Mutations in a minibinder designed against TsaE

The target is the tRNA threonylcarbamoyladenosine biosynthesis protein TsaE from a Myxococcales bacterium: MPEVTLDEEGLCASARALGAALRGGEVLLLDGPMGAGKTTFTRALAVGLGVEHPERVRSPSFALCVEHEGPRPLVHIDLFRVDLDDREATSGHAAFEALGLDFDELGGPRRVLVIEWAERWSDPPDDHLAIRIDRVTGAPSVRRLSATSRLPPHPALEAWLASLQETSDGGVSRPQKQAEAREK

The starting binder has 69 residues: MRRYRLPDGRILEITRRPNGLWRVRLFSPGGRPPPYALLVPPMPDEEFYERLREYFREHLPDVDIEGVR

Co-folded model of the target and the binder:
């Protein structure tokens, strides 16, 4: 599985690069423990997508679903506080309908869906990009980012996935160059 | 479902589903929907409206919903 170890600035740079690579129509399942950086990643992804107000991407405390405008709109869904009825849901569309969401309206070829805590979704679509962010024991400023695509990715997404494969096991990346790049 | 005409002419639509979830949609004058929709967990009506007003003050301060009850 492609993975890389990054500090927060590197995590954001990778997320911005992913956002720039997406075409619209993608479904991203974002996993990881609370506090791992899922919302920080999603905000940086929104920058890469060209979302008008990426600063408005926040951990939901009131809403389960928020759409953010841009040339590739970002639909941000957090399933943390929702129990989906497994017996009623055989696909992602049925699960969203049970929540009062119109999956075809929320998704579609122009939009990018990011779903946090997607393990609560009993039958997610097979054509998703799975992304995981983990903490690293003994290194509180560092995160492990990994991703897989179940279906063959388009070339720009394939290139992004390959950028995760360049980090070998056990290596710790040096973050200095990323801070200088961020200033511009 | 309830619809509120806001001071700037936009329409705020609030639906409480049978399962208790709240859906909030904000529409531009003339019926073009802004692509802004919230799905909110169940809570009592008074709490929902208070927190919705707080949400708009923080996230959408250009939209006045203080009169939405």
């Amino acid at each position: 599985m492609p993975e890389v170890t990054l500090d927060e600035e590197g995590l954001c740079a990778s997320a911005r690069a992913l956002g720039a690579a997406l075409r619209g129509g993608e479904v991203l399942l974002l996993d990881g423990p609370m506090g791992a950086g899922k919302t920080t990643f999603t905000r940086a992804l929104a920058v890469g997508l060209g979302v008008e107000h990426p600063e408005r991407v926040r951990s939901p405390s009131f809403a389960l679903c928020v759409e953010h405008e841009g040339p590739r709109p970002l639909v941000h869904i957090d399933l943390f506080r929702v129990d989906l009825d497994d017996r009623e849901a055989t696909s992602g569309h049925a699960a969203f309908e049970a929540l009062g969401l119109d999956f075809d309206e929320l998704g579609g070829p122009r939009r990018v869906l990011v779903i946090e805590w997607a393990e609560r979704w009993s039958d997610p679509p097979d054509d998703h990009l799975a992304i995981r962010i983990d903490r690293v024991t003994g290194a509180p400023s560092v995160r492990r980012l990994s991703a897989t695509s179940r279906l063959p990715p388009h070339p720009a997404l394939e290139a992004w996935l390959a950028s995760l494969q360049e980090t070998s096991d056990g290596g710790v990346s040096r973050p200095q160059k990323q801070a200088e790049a961020r200033e511009k | 479902m309830r619809r509120y005409r806001l001071p700037d002419g936009r329409i705020l639509e609030i639906t409480r589903r049978p399962n208790g979830l709240w859906r909030v949609r904000l529409f531009s004058p003339g019926g073009r929907p802004p692509p802004y929709a919230l799905l909110v967990p169940p809570m009592p009506d008074e709490e929902f409206y208070e927190r919705l007003r707080e949400y708009f003050r923080e996230h959408l301060p250009d939209v006045d919903i203080e009169g939405v009850r």

The site comprises the target's Leu64–His68 strand, the exposed Phe62 just before it, the basic Arg56 and Arg58, and a patch spanning Leu99–Leu106. The binder's fourth strand lies along the target strand, and its helix covers Phe62. All structures and changes in binding are computed, not measured.

1. Leu60→Lys replaces a binder loop residue that grazes target Arg56. In predicted binding, the variant is on par with the running best and is not kept. Lysine brings a like charge near Arg56, but this peripheral position apparently tolerates it.

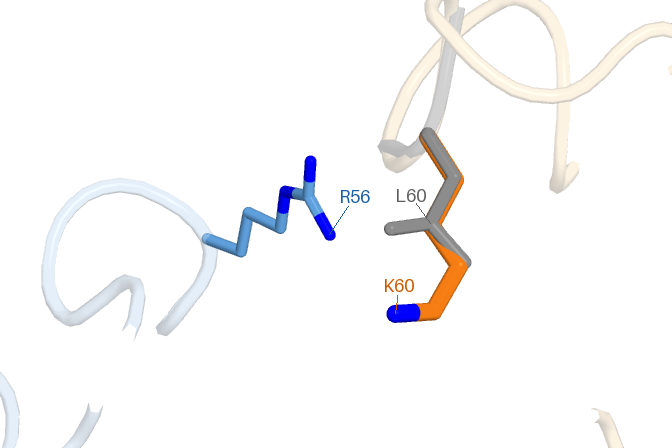
Leu60→Lys beside target Arg56, with the old side chain gray, the new one orange and target residues blue. Only one of the repeated predictions is pictured each time, with dashes for its possible hydrogen bonds; the description keeps to bonds found in a majority of the models.

2. Leu21→Ile and Val40→Ala alter the binder's third and fourth strands, where they rest against target Leu99 and Phe62, respectively. Predicted affinity is preserved, and the running best stands. Ile21 only brushes Leu64 and Leu99, while Ala40 still reaches Phe62. A new backbone hydrogen bond from binder Ala37 to target Glu67 may offset lost contacts.

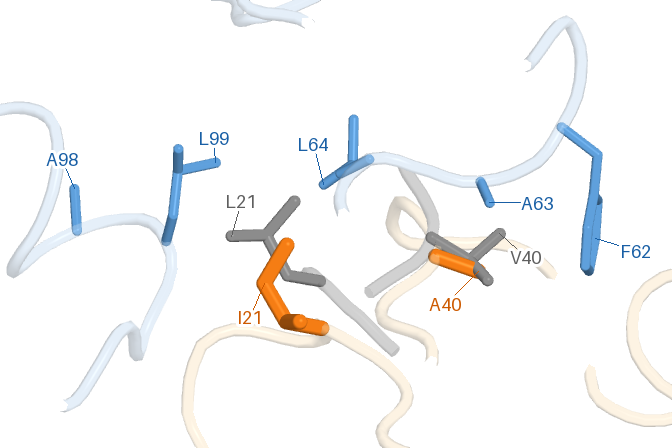
Leu21→Ile and Val40→Ala with target Phe62, Leu64 and Leu99.

3. Leu39→Met and Val40→Glu change neighbors in the binder's fourth strand. Leu39 pairs with the backbone of target Leu64 and contacts Leu101, and Val40 meets Phe62. The variant's predicted affinity decreases, and it is dropped. No reliable bound structure emerges. A carboxylate beside the Phe62 ring is a plausible cause, although the mutations are not separated.

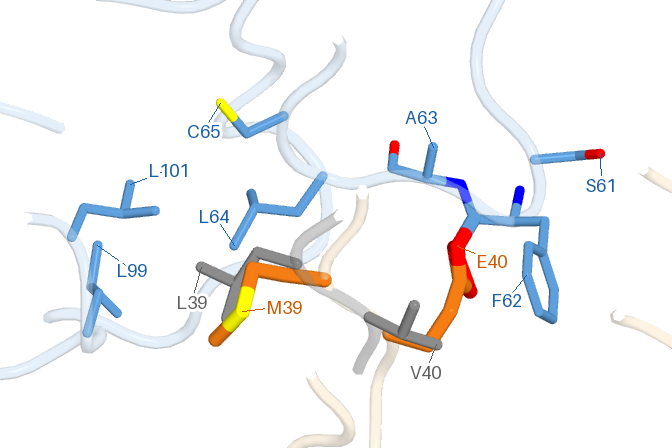
Leu39→Met and Val40→Glu with target Phe62, Leu64 and Leu101.

4. Arg17→Phe removes a second-strand side chain that lies against target Gly100. The variant is predicted to bind about as strongly as the running best, which is retained. Phe17 finds no lasting partner and binder Asn19 loses its hydrogen bond to target Ala98, suggesting that both original contacts are dispensable.

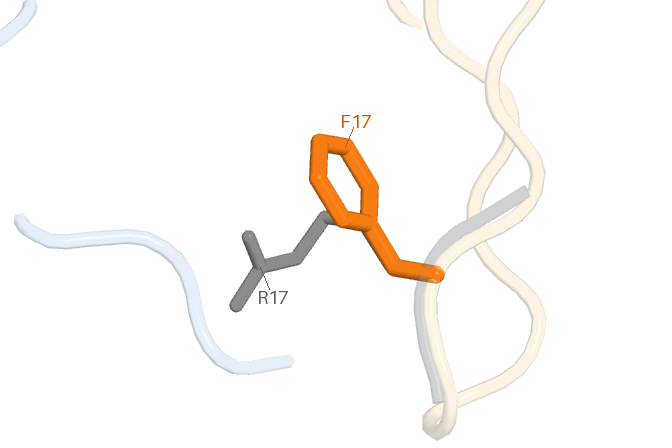
Arg17→Phe, with no target residue near enough to draw.

5. Following Tyr36→Glu, at a fourth-strand position that skims target Val66 and Glu67, the target is expected to be bound as well as by the running best. Glu36 forms a salt bridge with Arg56 and contacts Glu67, while binder Arg51 loses its hydrogen bond to target Ser61. Solvent may blunt the new charge pair, and the mutation is not kept.

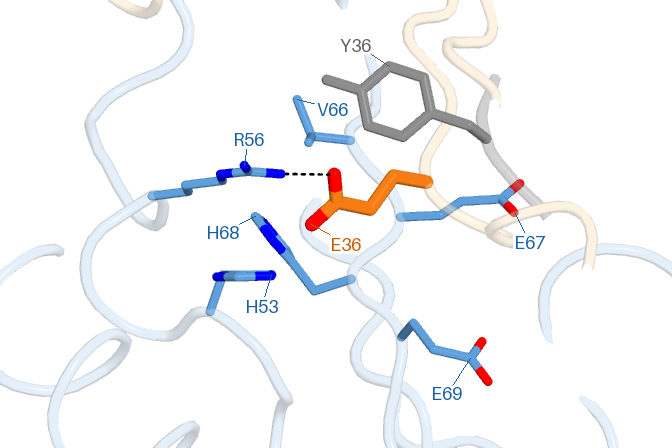
Tyr36→Glu with target Arg56, Val66 and Glu67.

6. Arg23→Leu replaces a third-strand residue in marginal contact with target Gly100. Modelled binding is essentially unchanged, and the running best stays. Leu23 makes no persistent contact, so a weak contact seems to be given up at little cost.

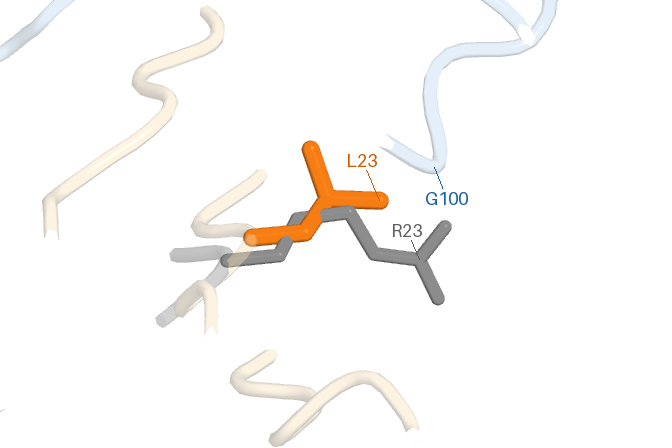
Arg23→Leu near target Gly100.

7. Tyr36→Phe removes the hydroxyl from the ring that skims target Val66 and Glu67. In terms of predicted binding, the binder is level with the running best and is not adopted. Phe36 settles against Val66, and binder Asp62 gains a salt bridge with target Arg56, but the bond to Ser61 is lost. The hydroxyl appears unnecessary here.

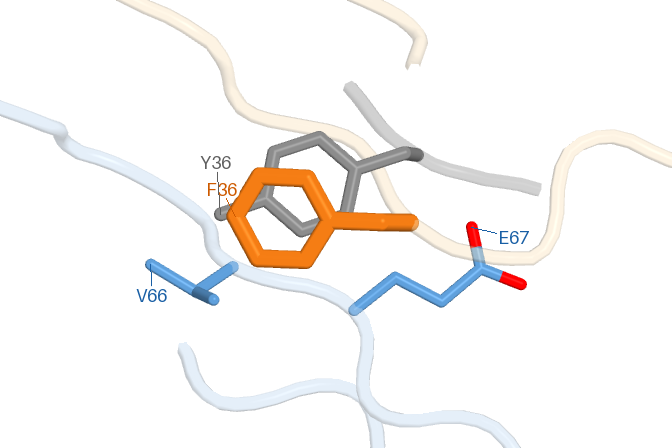
Tyr36→Phe with target Val66 and Glu67.

8. Pro35→Ser changes a fourth-strand residue that only lightly touches target Glu67. Predicted affinity climbs sharply, and this variant becomes the running best. Ser35 forms a backbone hydrogen bond with Glu69, and binder Tyr36 now lies against Arg56 and His68. Proline lacks an amide hydrogen and constrains the backbone, so its removal probably lets the strand pairing extend. The gain comes despite lost hydrogen bonds to target Ala98 and Ser61 and the approach of binder Arg10 to target Arg56.

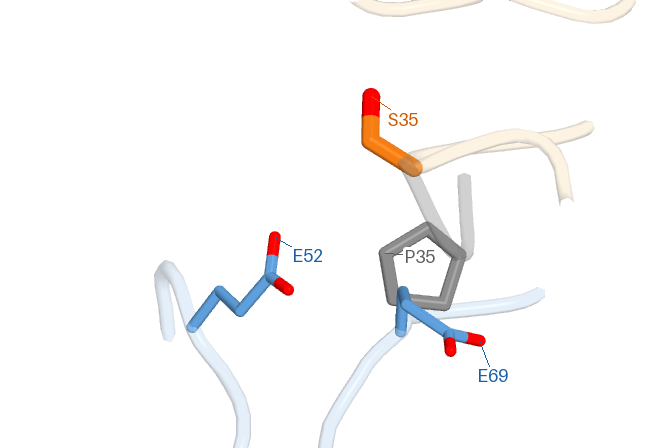
Pro35→Ser with target Glu52 and Glu69.

9. Ser28→Ala alters a binder loop residue with no regular target contact. Predicted affinity is maintained, and the mutation is not kept. Ala28 also stays clear of the target, which presumably explains the indifference.

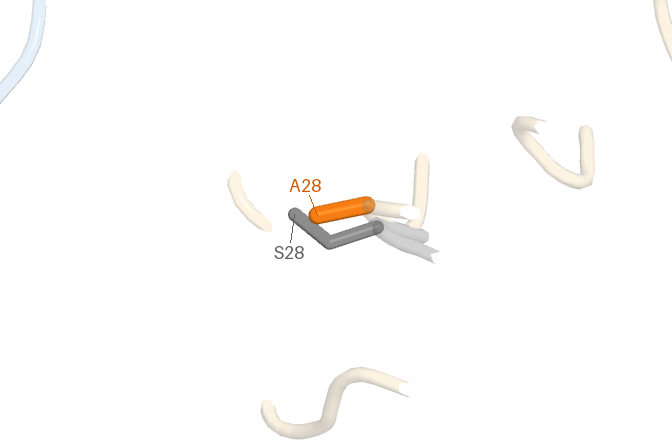
Ser28→Ala, with no target residue within drawing range.

10. Arg51→Lys exchanges a helix residue that flanks target Phe62. The variant is modelled to bind about as strongly as the running best, which stands. Lys51 also lies against the ring, suggesting that the aliphatic stem common to both side chains is sufficient.

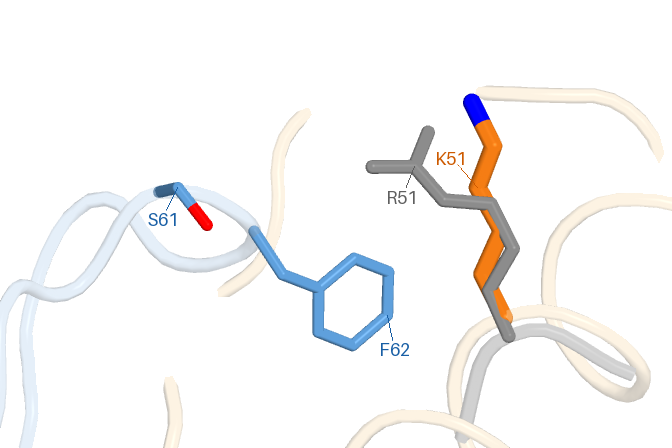
Arg51→Lys with target Ser61 and Phe62.

11. Met43→Asn, in a binder loop, and Phe48→Tyr, in the helix, change residues that both contact target Phe62. The target is expected to be bound far worse than by the running best, and the pair is discarded. The model gives no dependable placement of the binder. Both mutations add polarity around a nonpolar ring, which probably disrupts its pocket.

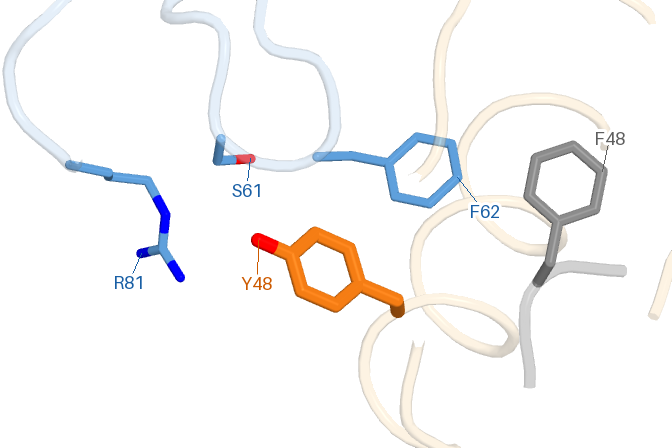
Phe48→Tyr, laid onto the earlier pose, with target Ser61, Phe62 and Arg81.

12. Leu21→Phe and Phe48→Tyr are introduced together, at positions now touching target Gly100 and Phe62, respectively. Predicted binding is weakened, and neither is kept. Phe21 contacts Leu99 and Tyr48 still meets Phe62, so the contacts do not explain the loss. Burying the tyrosine hydroxyl may be costly, but Phe21 could also contribute.

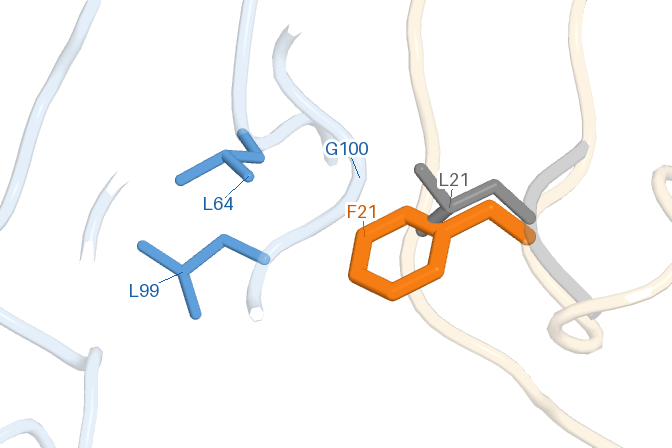
Leu21→Phe with target Leu64, Leu99 and Gly100.

13. Pro41→Ala replaces a binder loop residue resting on target Leu64, and Phe48→Gln replaces the ring against Phe62. The binder is predicted to be far inferior to the running best and is set aside. Ala41 scarcely reaches Leu64. Gln48 still touches Phe62, but a polar amide is probably a poor substitute for an aromatic face; either change may carry part of the loss.

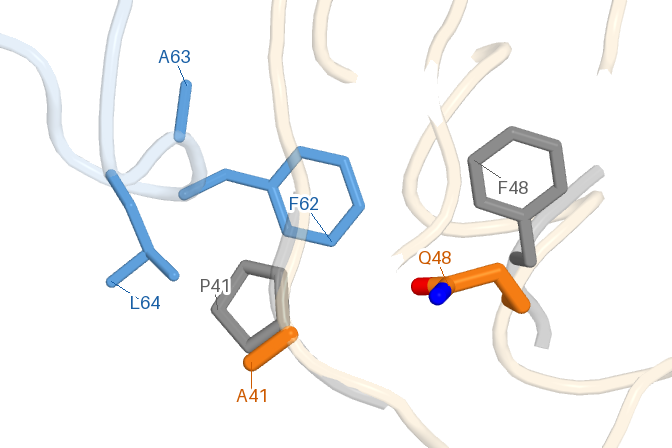
Pro41→Ala and Phe48→Gln with target Phe62, Ala63 and Leu64.

14. Where Val40→Ala is made alone, shortening a side chain that now touches target Phe62 and Ala63, computed affinity is preserved. The running best is unchanged. Ala40 loses Ala63 but keeps Phe62, so, as in variant 2, a methyl group seems to suffice.

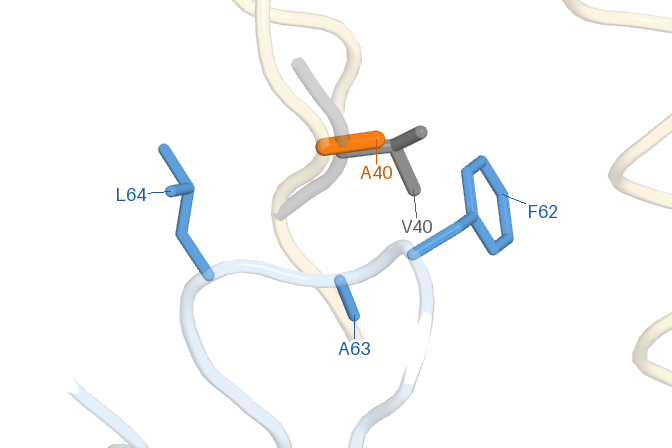
Val40→Ala with target Phe62, Ala63 and Leu64.

15. Leu38→Phe enlarges a fourth-strand residue lying on target Ala63 and Val66, while Phe48→Asn shortens a partner of Phe62. Predicted affinity decreases greatly, and the variant is dropped. Phe38 keeps the same partners, but Asn48 hardly reaches Phe62, binder Leu52 loses that ring, and the Ser35 bond to target Glu69 disappears. A degraded pocket is a likely cause, though the bulkier Phe38 may also disturb the strand.

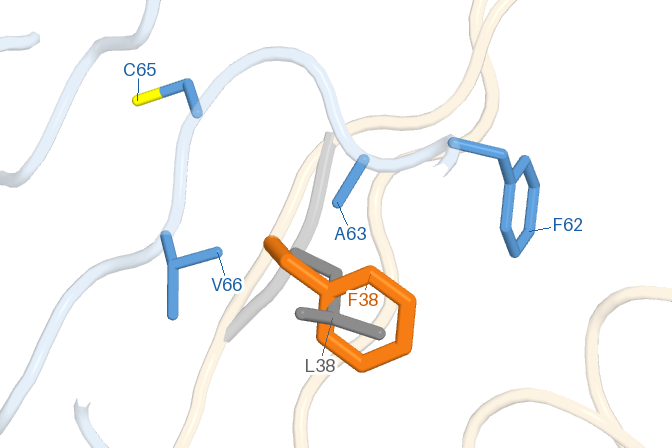
Leu38→Phe with target Phe62, Ala63, Cys65 and Val66.

16. Leu21→His and Arg23→Gly alter the third strand, where Leu21 contacts target Gly100 and Arg23 now forms a salt bridge with Glu105. The variant is predicted to bind less strongly than the running best and is not kept. His21 hydrogen-bonds to the Leu99 backbone, while Gly23 makes no lasting contact. The lost bridge, glycine's flexibility in a strand or added polarity at position 21 could each be responsible.

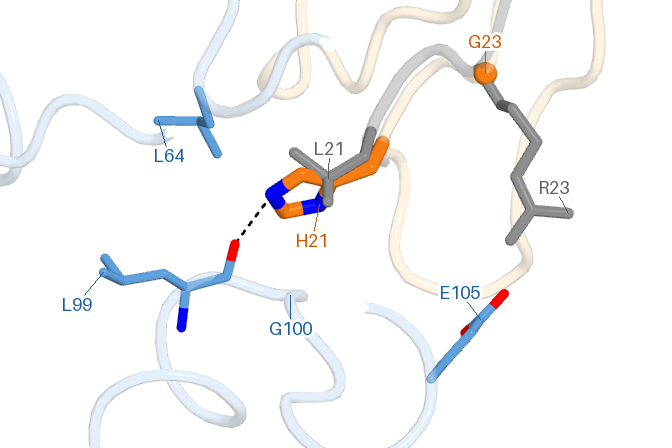
Leu21→His and Arg23→Gly with target Leu99, Gly100 and Glu105.

17. Leu39→His changes the residue whose backbone now pairs with target Leu64 and Cys65, and His59→Asn changes a helix residue resting on Arg58. The target is expected to be bound better, and this variant becomes the running best. His39 retains the pairing, hydrogen-bonds to Glu67 and reaches Leu101 and Leu106, while Asn59 adds a hydrogen bond to Arg58. Imidazole plausibly suits a spot bordered by both an acid and leucines, but the gain cannot be assigned to either mutation alone.

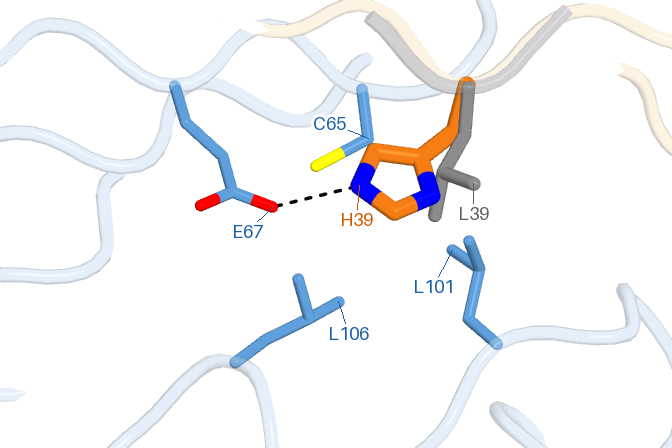
Leu39→His with target Cys65, Glu67, Leu101 and Leu106.

18. Leu52→Val shortens a helix residue bordering target Phe62. Predicted binding is left essentially unchanged, and the mutation is not adopted. Val52 still touches the ring, so a smaller nonpolar side chain appears adequate.

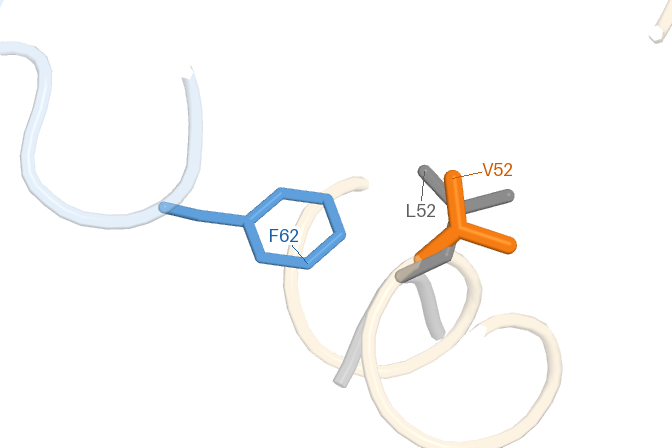
Leu52→Val against target Phe62.

The best design overall is variant 17, which carries Pro35→Ser, Leu39→His and His59→Asn and is predicted, with a confidently modelled interface, to bind far better than the start: MRRYRLPDGRILEITRRPNGLWRVRLFSPGGRPPSYALHVPPMPDEEFYERLREYFRENLPDVDIEGVR

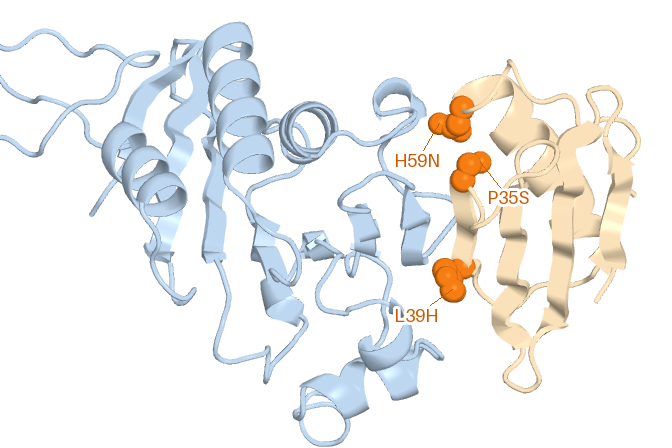
The final complex, with the target pale blue, the binder pale orange and side chains that differ from the start as orange spheres.

The predictions favor a binder that pairs its backbone along target Leu64–Glu69 and encloses Phe62 in nonpolar side chains. Binder position 35 should be free to join that pairing, as serine is, so proline is best avoided there. Histidine at 39, reaching target Glu67 and the nearby leucines, is favored together with asparagine at 59, which bonds to target Arg58.

Around target Phe62, the predictions favor keeping binder Phe48 and Met43. Every variant with a more polar residue at 48 is predicted to bind worse, although each carries a second mutation. Alanine at 40, lysine at 51 and valine at 52 are each tolerated, whereas glutamate at 40 and glycine at 23 are suspect, each appearing only within an unfavorable pair. Changing charge near target Arg56, at binder position 36 or 60, brings no predicted benefit in the starting design.